An asparagine on a helix of the target, a cystatin domain-containing protein from Vibrio, sits against the CDR2 loop of our starting nanobody, offering both hydrogen bonds and a surface to rest on. All structures and binding outcomes here come from computation, and none has been measured.

The target sequence: MNKVWLVSLTAIATLAGCSQATQPEKDPASISPMCRTEALAGGWSVSELTPEAQQAVDTLLNQMNTASKLKEVNEIRTQVVNGINYAIEFTLENDEVWHAVVYRNLRGDYMIDSVAQRGKLCP

The starting nanobody: QVQLQESGGGLVQPGGSLRLSCAASGSISGYPALGWYRQAPGKQREQVATIYSLGNTNYADSVKGRFTISRDNAKNTVYLQMNSLKPEDTAVYYCNAERLRKTGKVEESWGQGTQVTVSS

Modelled complex:
Amino acid sequence: MNKVWLVSLTAIATLAGCSQATQPEKDPASISPMCRTEALAGGWSVSELTPEAQQAVDTLLNQMNTASKLKEVNEIRTQVVNGINYAIEFTLENDEVWHAVVYRNLRGDYMIDSVAQRGKLCP
Amino acid sequence: QVQLQESGGGLVQPGGSLRLSCAASGSISGYPALGWYRQAPGKQREQVATIYSLGNTNYADSVKGRFTISRDNAKNTVYLQMNSLKPEDTAVYYCNAERLRKTGKVEESWGQGTQVTVSS
Repeated sequence: MNKVWLVSLTAIATLAGCSQATQPEKDPASISPMCRTEALAGGWSVSELTPEAQQAVDTLLNQMNTASKLKEVNEIRTQVVNGINYAIEFTLENDEVWHAVVYRNLRGDYMIDSVAQRGKLCP
Repeated sequence: QVQLQESGGGLVQPGGSLRLSCAASGSISGYPALGWYRQAPGKQREQVATIYSLGNTNYADSVKGRFTISRDNAKNTVYLQMNSLKPEDTAVYYCNAERLRKTGKVEESWGQGTQVTVSS
């Protein structure tokens, strides 16, 4: 399960009244788990628009409450968990780029795992 | 790509009802989004109602509670039940179907439109 990535930059500020706020990026080498290139069990891989991935996109479309229509699906990444996570980057007709995650359980039920967020899936 | 043909438009008095039909030339089950749009003279085309393959619906605020979209996959037809019609509903109504191509790009199919006129 991939979550909205908020990472704290707090390691050095021991006595200065630190913020524990998690930020999307900690440093240049800190990358969202879904964007890592390492091929490990439970890792993310770039996916084609398979029938199963299409159904993940359909689930996303079914839950979208936006006036702007979908223009294009830019990229899909999958992660094998107890089921499959589909991370979907897409562009709306207003040219905004967004991403979201759809989860498919072992029975084949699709559900939104994270709400759509502005921005590319991976830098 | 499916061909779409609207019917059921016409002239109606305020407060009246109409049911629009959109017949598809082929299966609509492969289209994740089907909808109705309308365009009044001098205005941009606007969404009226959308029905998704998984059953959720979305309506423009101006028609909520008065209009109902439905689909019949066996008949390859999409319907728009329009109740409590107002002069402001006067427009050409278009049926729309959307699907993703393998490239990830959205492909839209549009009908030719049917005129709805609500005279006051």

Numbering runs sequentially along each chain, with no antibody scheme. The asparagine is target N62, and the binder's CDR3 lies along a nearby target strand, K71 to V73. Each variant changes the binder and is compared with the template, the best design so far.

## Serine to lysine in CDR2

What does S53K do?

Result: The modelled interaction gets much stronger. The serine only grazes D58 on the target helix, whereas lysine forms a salt bridge with it. That charge pairing probably outweighs the lost contact between binder L54 and target T59. This variant becomes the template.

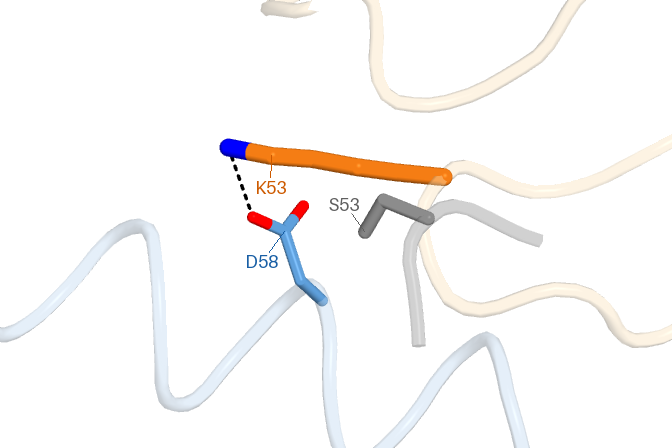
S53K beside target D58, with the old side chain gray, the new one orange and target residues blue. The close-ups each come from a single predicted structure, whose polar contacts are dashed; the text counts only contacts that most of the models share.

## Asparagine to leucine in CDR2

How does N56L fare?

Result: The modelled interaction weakens sharply. Binder N56 rests against target N62 and hydrogen-bonds with the backbone at N62 and M64. With leucine, the binder has no reliable placement. Leucine is similar in size but lacks the amide, so the polar bonds likely matter. N56 stays.

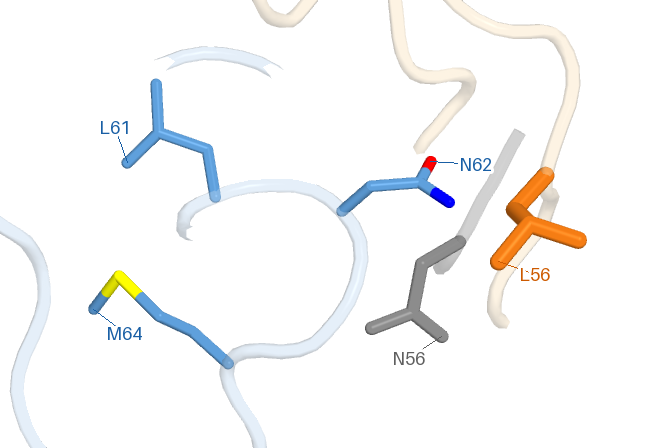
N56L with target L61, N62 and M64.

## Glycine to asparagine in CDR1

Does G30N make a difference?

Result: The modelled interaction is essentially unchanged. Neither residue keeps up a contact with the target, and the template retains glycine.

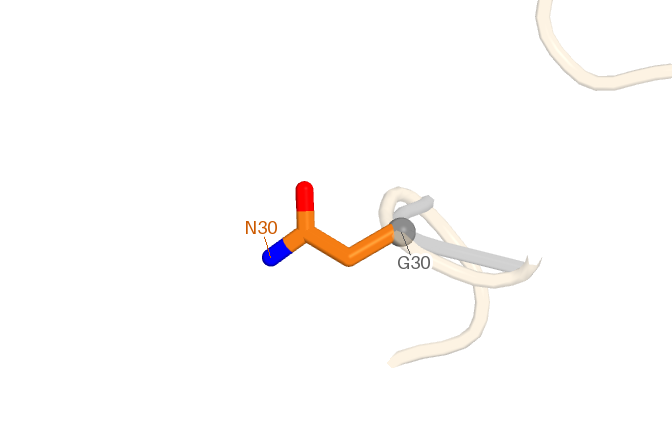
G30N, with no target residue close enough to draw.

## Threonine to valine in CDR3

What follows from T103V?

Result: A much weaker modelled interaction. Binder T103 only brushes target E72 and V73, yet swapping its hydroxyl for a methyl leaves the pose uncertain. Such light contacts do not explain the loss, and the replacement is dropped.

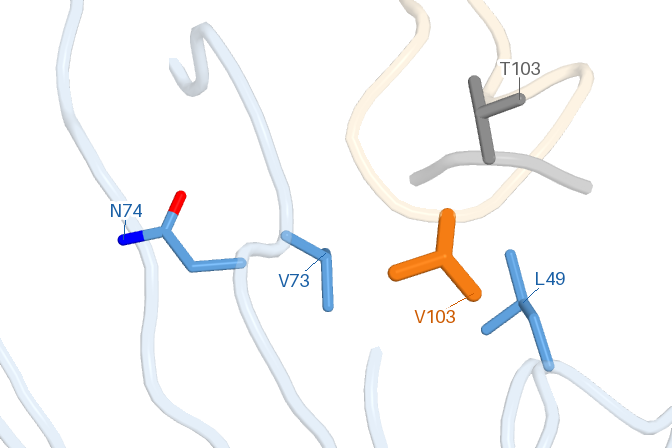
T103V laid onto the earlier design's pose, with target L49, V73 and N74.

## Threonine to alanine in CDR3

And what about T103A?

Result: Again the modelled interaction gets far weaker, and no dependable pose emerges. Valine keeps threonine's shape and alanine is smaller, but both lack the hydroxyl, which may help organize the loop. T103 remains.

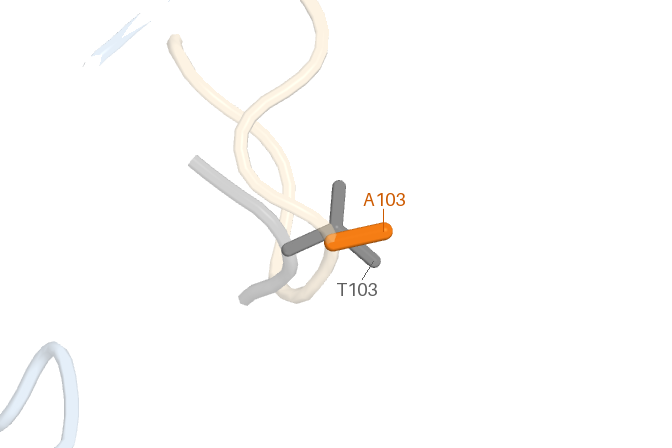
T103A laid onto the earlier design's pose, with no target residue close enough to draw.

## Leucine to glutamate in CDR3

How does the complex respond to L100E?

Result: The modelled interaction loses a great deal of strength. Binder L100 nestles among target L49, Q54, V57 and V73, a mostly hydrophobic patch. The glutamate variant finds no settled position, plausibly because burying a charge there is costly. Leucine is kept.

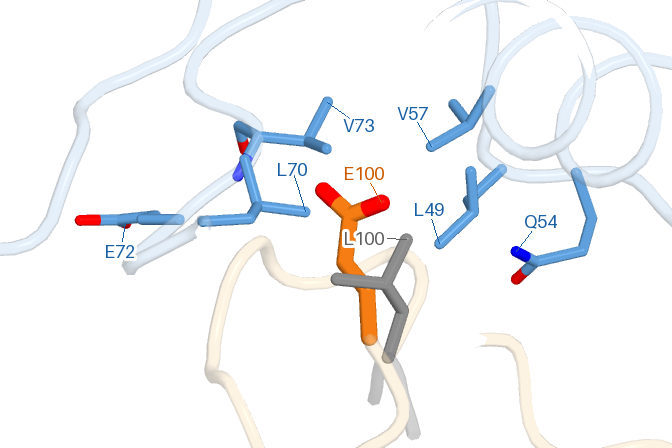
L100E laid onto the earlier design's pose, with target L49, Q54, V57, L70, E72 and V73.

## Glycine to histidine in CDR3

What happens with G104H?

Result: The modelled interaction becomes far weaker. Binder G104 hydrogen-bonds to target V73, backbone to backbone, while the histidine variant cannot be placed with confidence. This close approach may need glycine's small size or its freedom to bend. G104 stays.

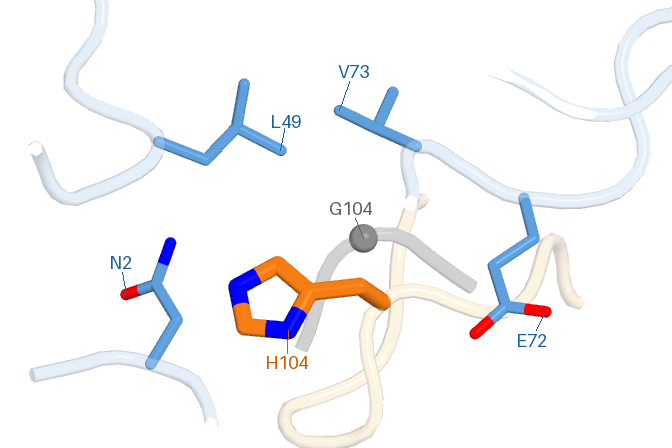
G104H with target N2, L49, E72 and V73.

## Arginines in CDR2 and CDR3

What do Y52R and E98R do together?

Result: The modelled interaction gets stronger. Binder Y52 lies against target L61, and arginine keeps that contact while also reaching N62. Binder E98 pairs with target K69 but sits near the like-charged E93. Arginine reverses this, forming a salt bridge with E93 and lying along K69 despite their shared charge. It also hydrogen-bonds to the target backbone at L70.

Elsewhere, binder P32 and L54 pick up contacts with target D58 and T59, respectively. Binder K53 loses its salt bridge, and binder Y37 and N58 let go of target K69 and T66. Neither replacement can be credited alone, and both enter the template.

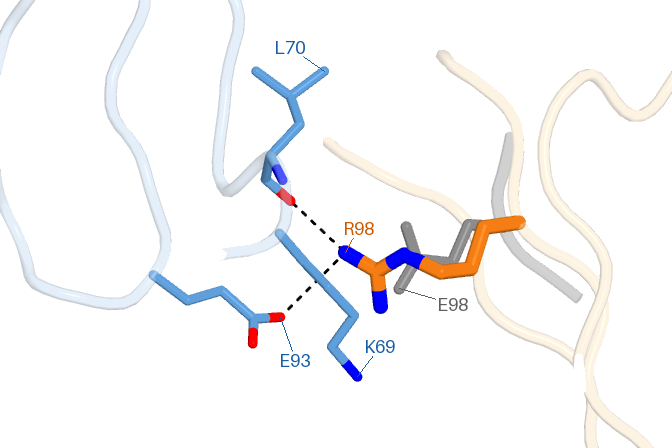
E98R with target K69, L70 and E93.

## Glycine to asparagine on the new template

Does G30N behave differently alongside the arginines?

Result: The modelled interaction holds about level. Binder position 30 still has no lasting contact with the target, so glycine stays.

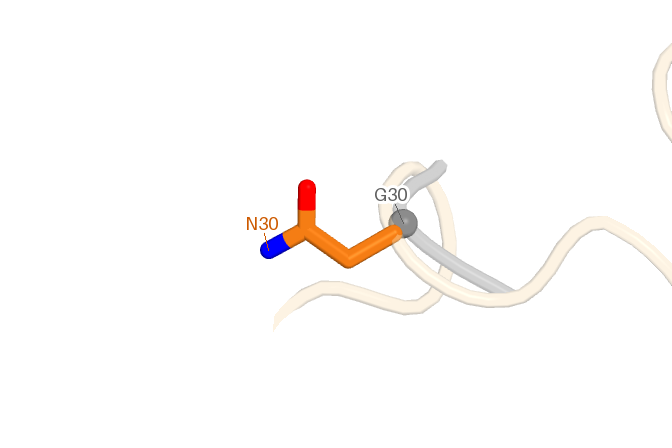
G30N on the updated template, with no target residue near enough to draw.

## Valine to arginine in CDR3

What is the effect of V106R?

Result: A large drop in the strength of the modelled interaction. Binder V106 sits against target L70 and K71, and with arginine the pose becomes uncertain. A long, charged side chain probably fits poorly where compact valine meets the strand. Valine is retained.

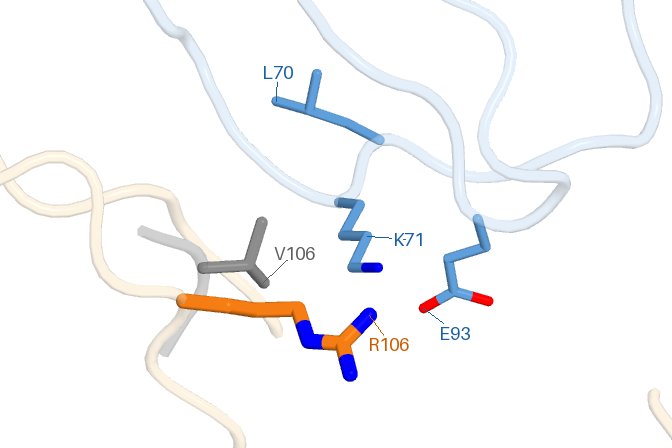
V106R laid onto the earlier design's pose, with target L70, K71 and E93.

## Proline to arginine in CDR1

Where does P32R lead?

Result: To a much weaker modelled interaction. Proline touches target D58, while arginine forms a salt bridge with it and a hydrogen bond to target Q54. Binder V106 also gains a backbone bond to target K71, and binder L100 loses touch with target L70. These mostly favorable contacts do not account for the outcome. The template keeps proline.

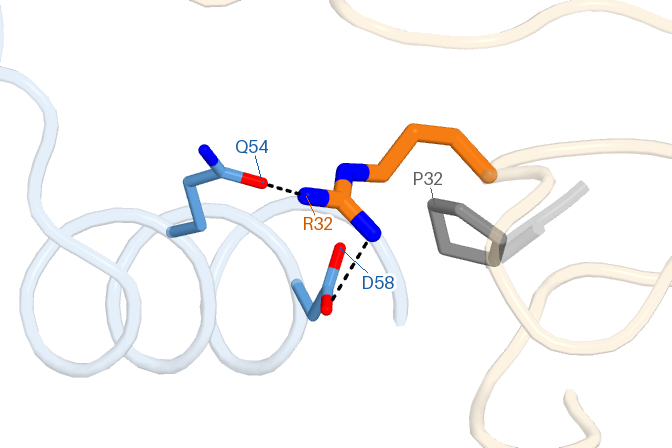
P32R with target Q54 and D58.

## Leucine to arginine in CDR3

How does L100R compare with the template?

Result: The modelled interaction is far weaker. Leucine's contacts with target L49, V57, L70 and V73 give way to an unreliable pose. Both charges have now fared badly here, which suggests the patch needs a nonpolar partner. L100 stays.

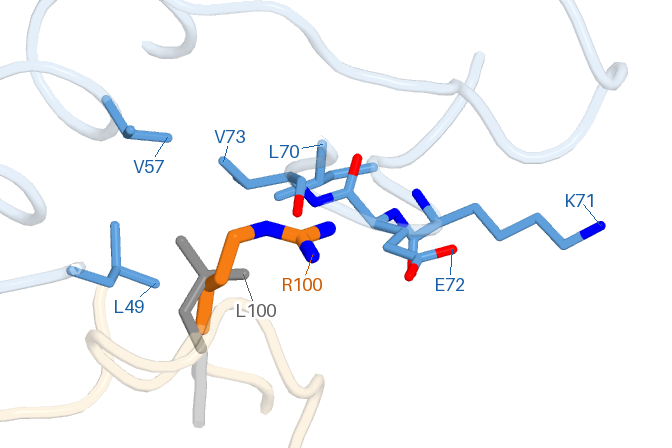
L100R laid onto the earlier design's pose, with target L49, V57, L70, K71, E72 and V73.

## Proline to isoleucine in CDR1

What does P32I bring?

Result: A stronger modelled interaction. Where proline touches target D58, isoleucine leans on target L61. This hydrophobic pairing may be what arginine could not offer.

CDR2 adjusts too: binder R52 trades its contact with target N62 for one with T66 and a hydrogen bond to the L61 backbone, and binder K53 settles against target D58. Binder L54 and L100 lose contact with target T59 and L70, respectively. This variant becomes the template.

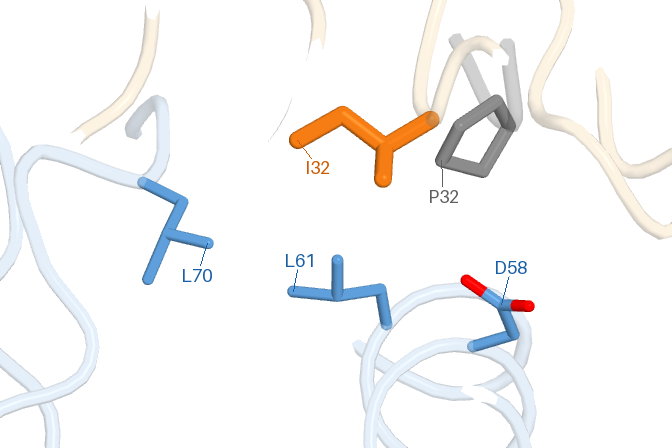
P32I with target D58, L61 and L70.

## Lysine to arginine in CDR3

Does K102R change anything?

Result: The modelled interaction stays about the same. Both side chains are positive and only skim target L49 and Q54, so the target likely has little to tell them apart by. Lysine remains.

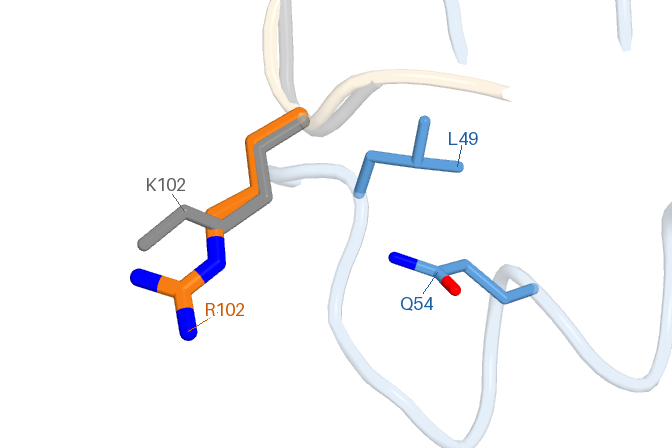
K102R with target L49 and Q54.

## Leucine to asparagine in CDR2

What comes of L54N?

Result: The modelled interaction gets weaker. Binder L54 spans target D58 and N62, but asparagine touches only N62. Binder N56 also loses its hydrogen bonds to N62, and binder I32 its contact with target L61. Leucine seems to help seat its neighbors on the helix, and it is kept.

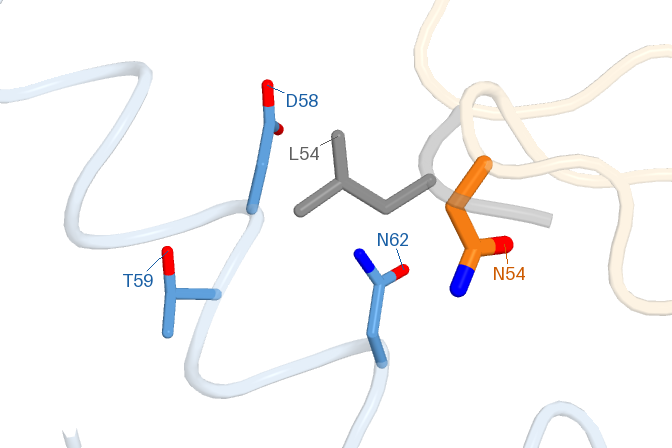
L54N with target D58, T59 and N62.

## Valine to phenylalanine in CDR3

How does V106F turn out?

Result: The modelled interaction weakens greatly. Phenylalanine still meets target L70 and K71, but valine's backbone hydrogen bond to K71 is gone. Binder R52 and N58 lose their hold on target T66, while binder I32 gains a contact with target D58. With arginine also disfavored, size may be the problem at this position. V106 stays.

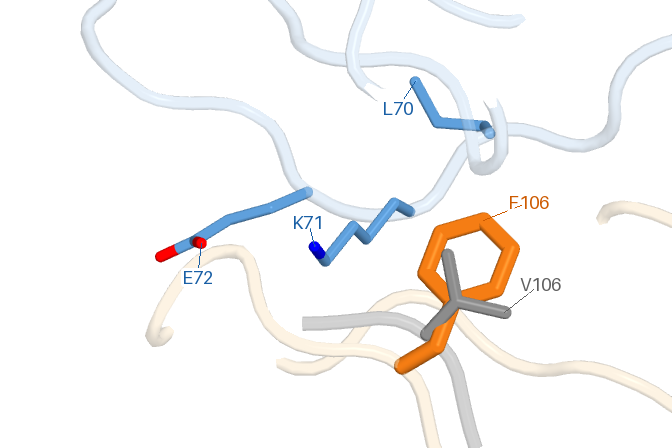
V106F with target L70, K71 and E72.

## The design and its target

The best design carries P32I, Y52R, S53K and E98R. Its modelled interaction is much stronger than the starting nanobody's, and its interface is predicted with confidence, including the salt bridge from binder K53 to target D58.

Its sequence: QVQLQESGGGLVQPGGSLRLSCAASGSISGYIALGWYRQAPGKQREQVATIRKLGNTNYADSVKGRFTISRDNAKNTVYLQMNSLKPEDTAVYYCNARRLRKTGKVEESWGQGTQVTVSS

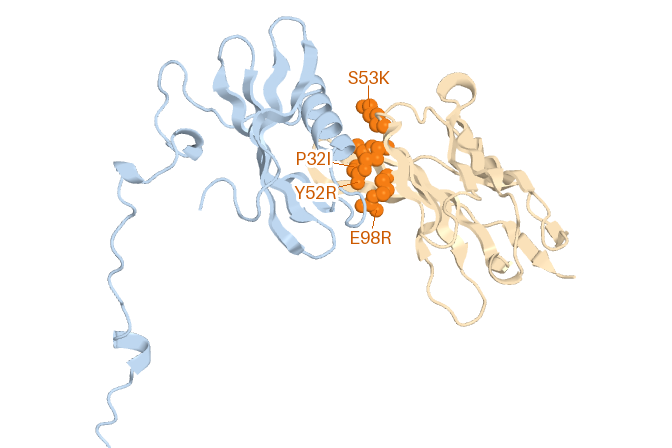
The whole final complex, with the target pale blue, the binder pale orange and side chains that differ from the start as orange spheres.

Along the target helix, the predictions favor a lysine at binder position 53 for D58, a hydrophobic isoleucine at 32 for L61, and leucine at 54 and asparagine at 56 around N62. Arginines at binder 52 and 98, meeting target L61 and E93, are favored as a pair.

In the binder's CDR3, they favor leucine at 100 for the hydrophobic patch of target L49, V57 and V73. They also favor glycine at 104 and compact valine at 106, whose backbones bond to the target strand, along with threonine at 103. Binder positions 30 and 102 are indifferent to the replacements tried.

The predictions argue against a charge at binder 100, bulk at 104 or 106, losing the polar group at 56 or 103, and asparagine at 54. They also disfavor arginine at 32, even though it makes a salt bridge.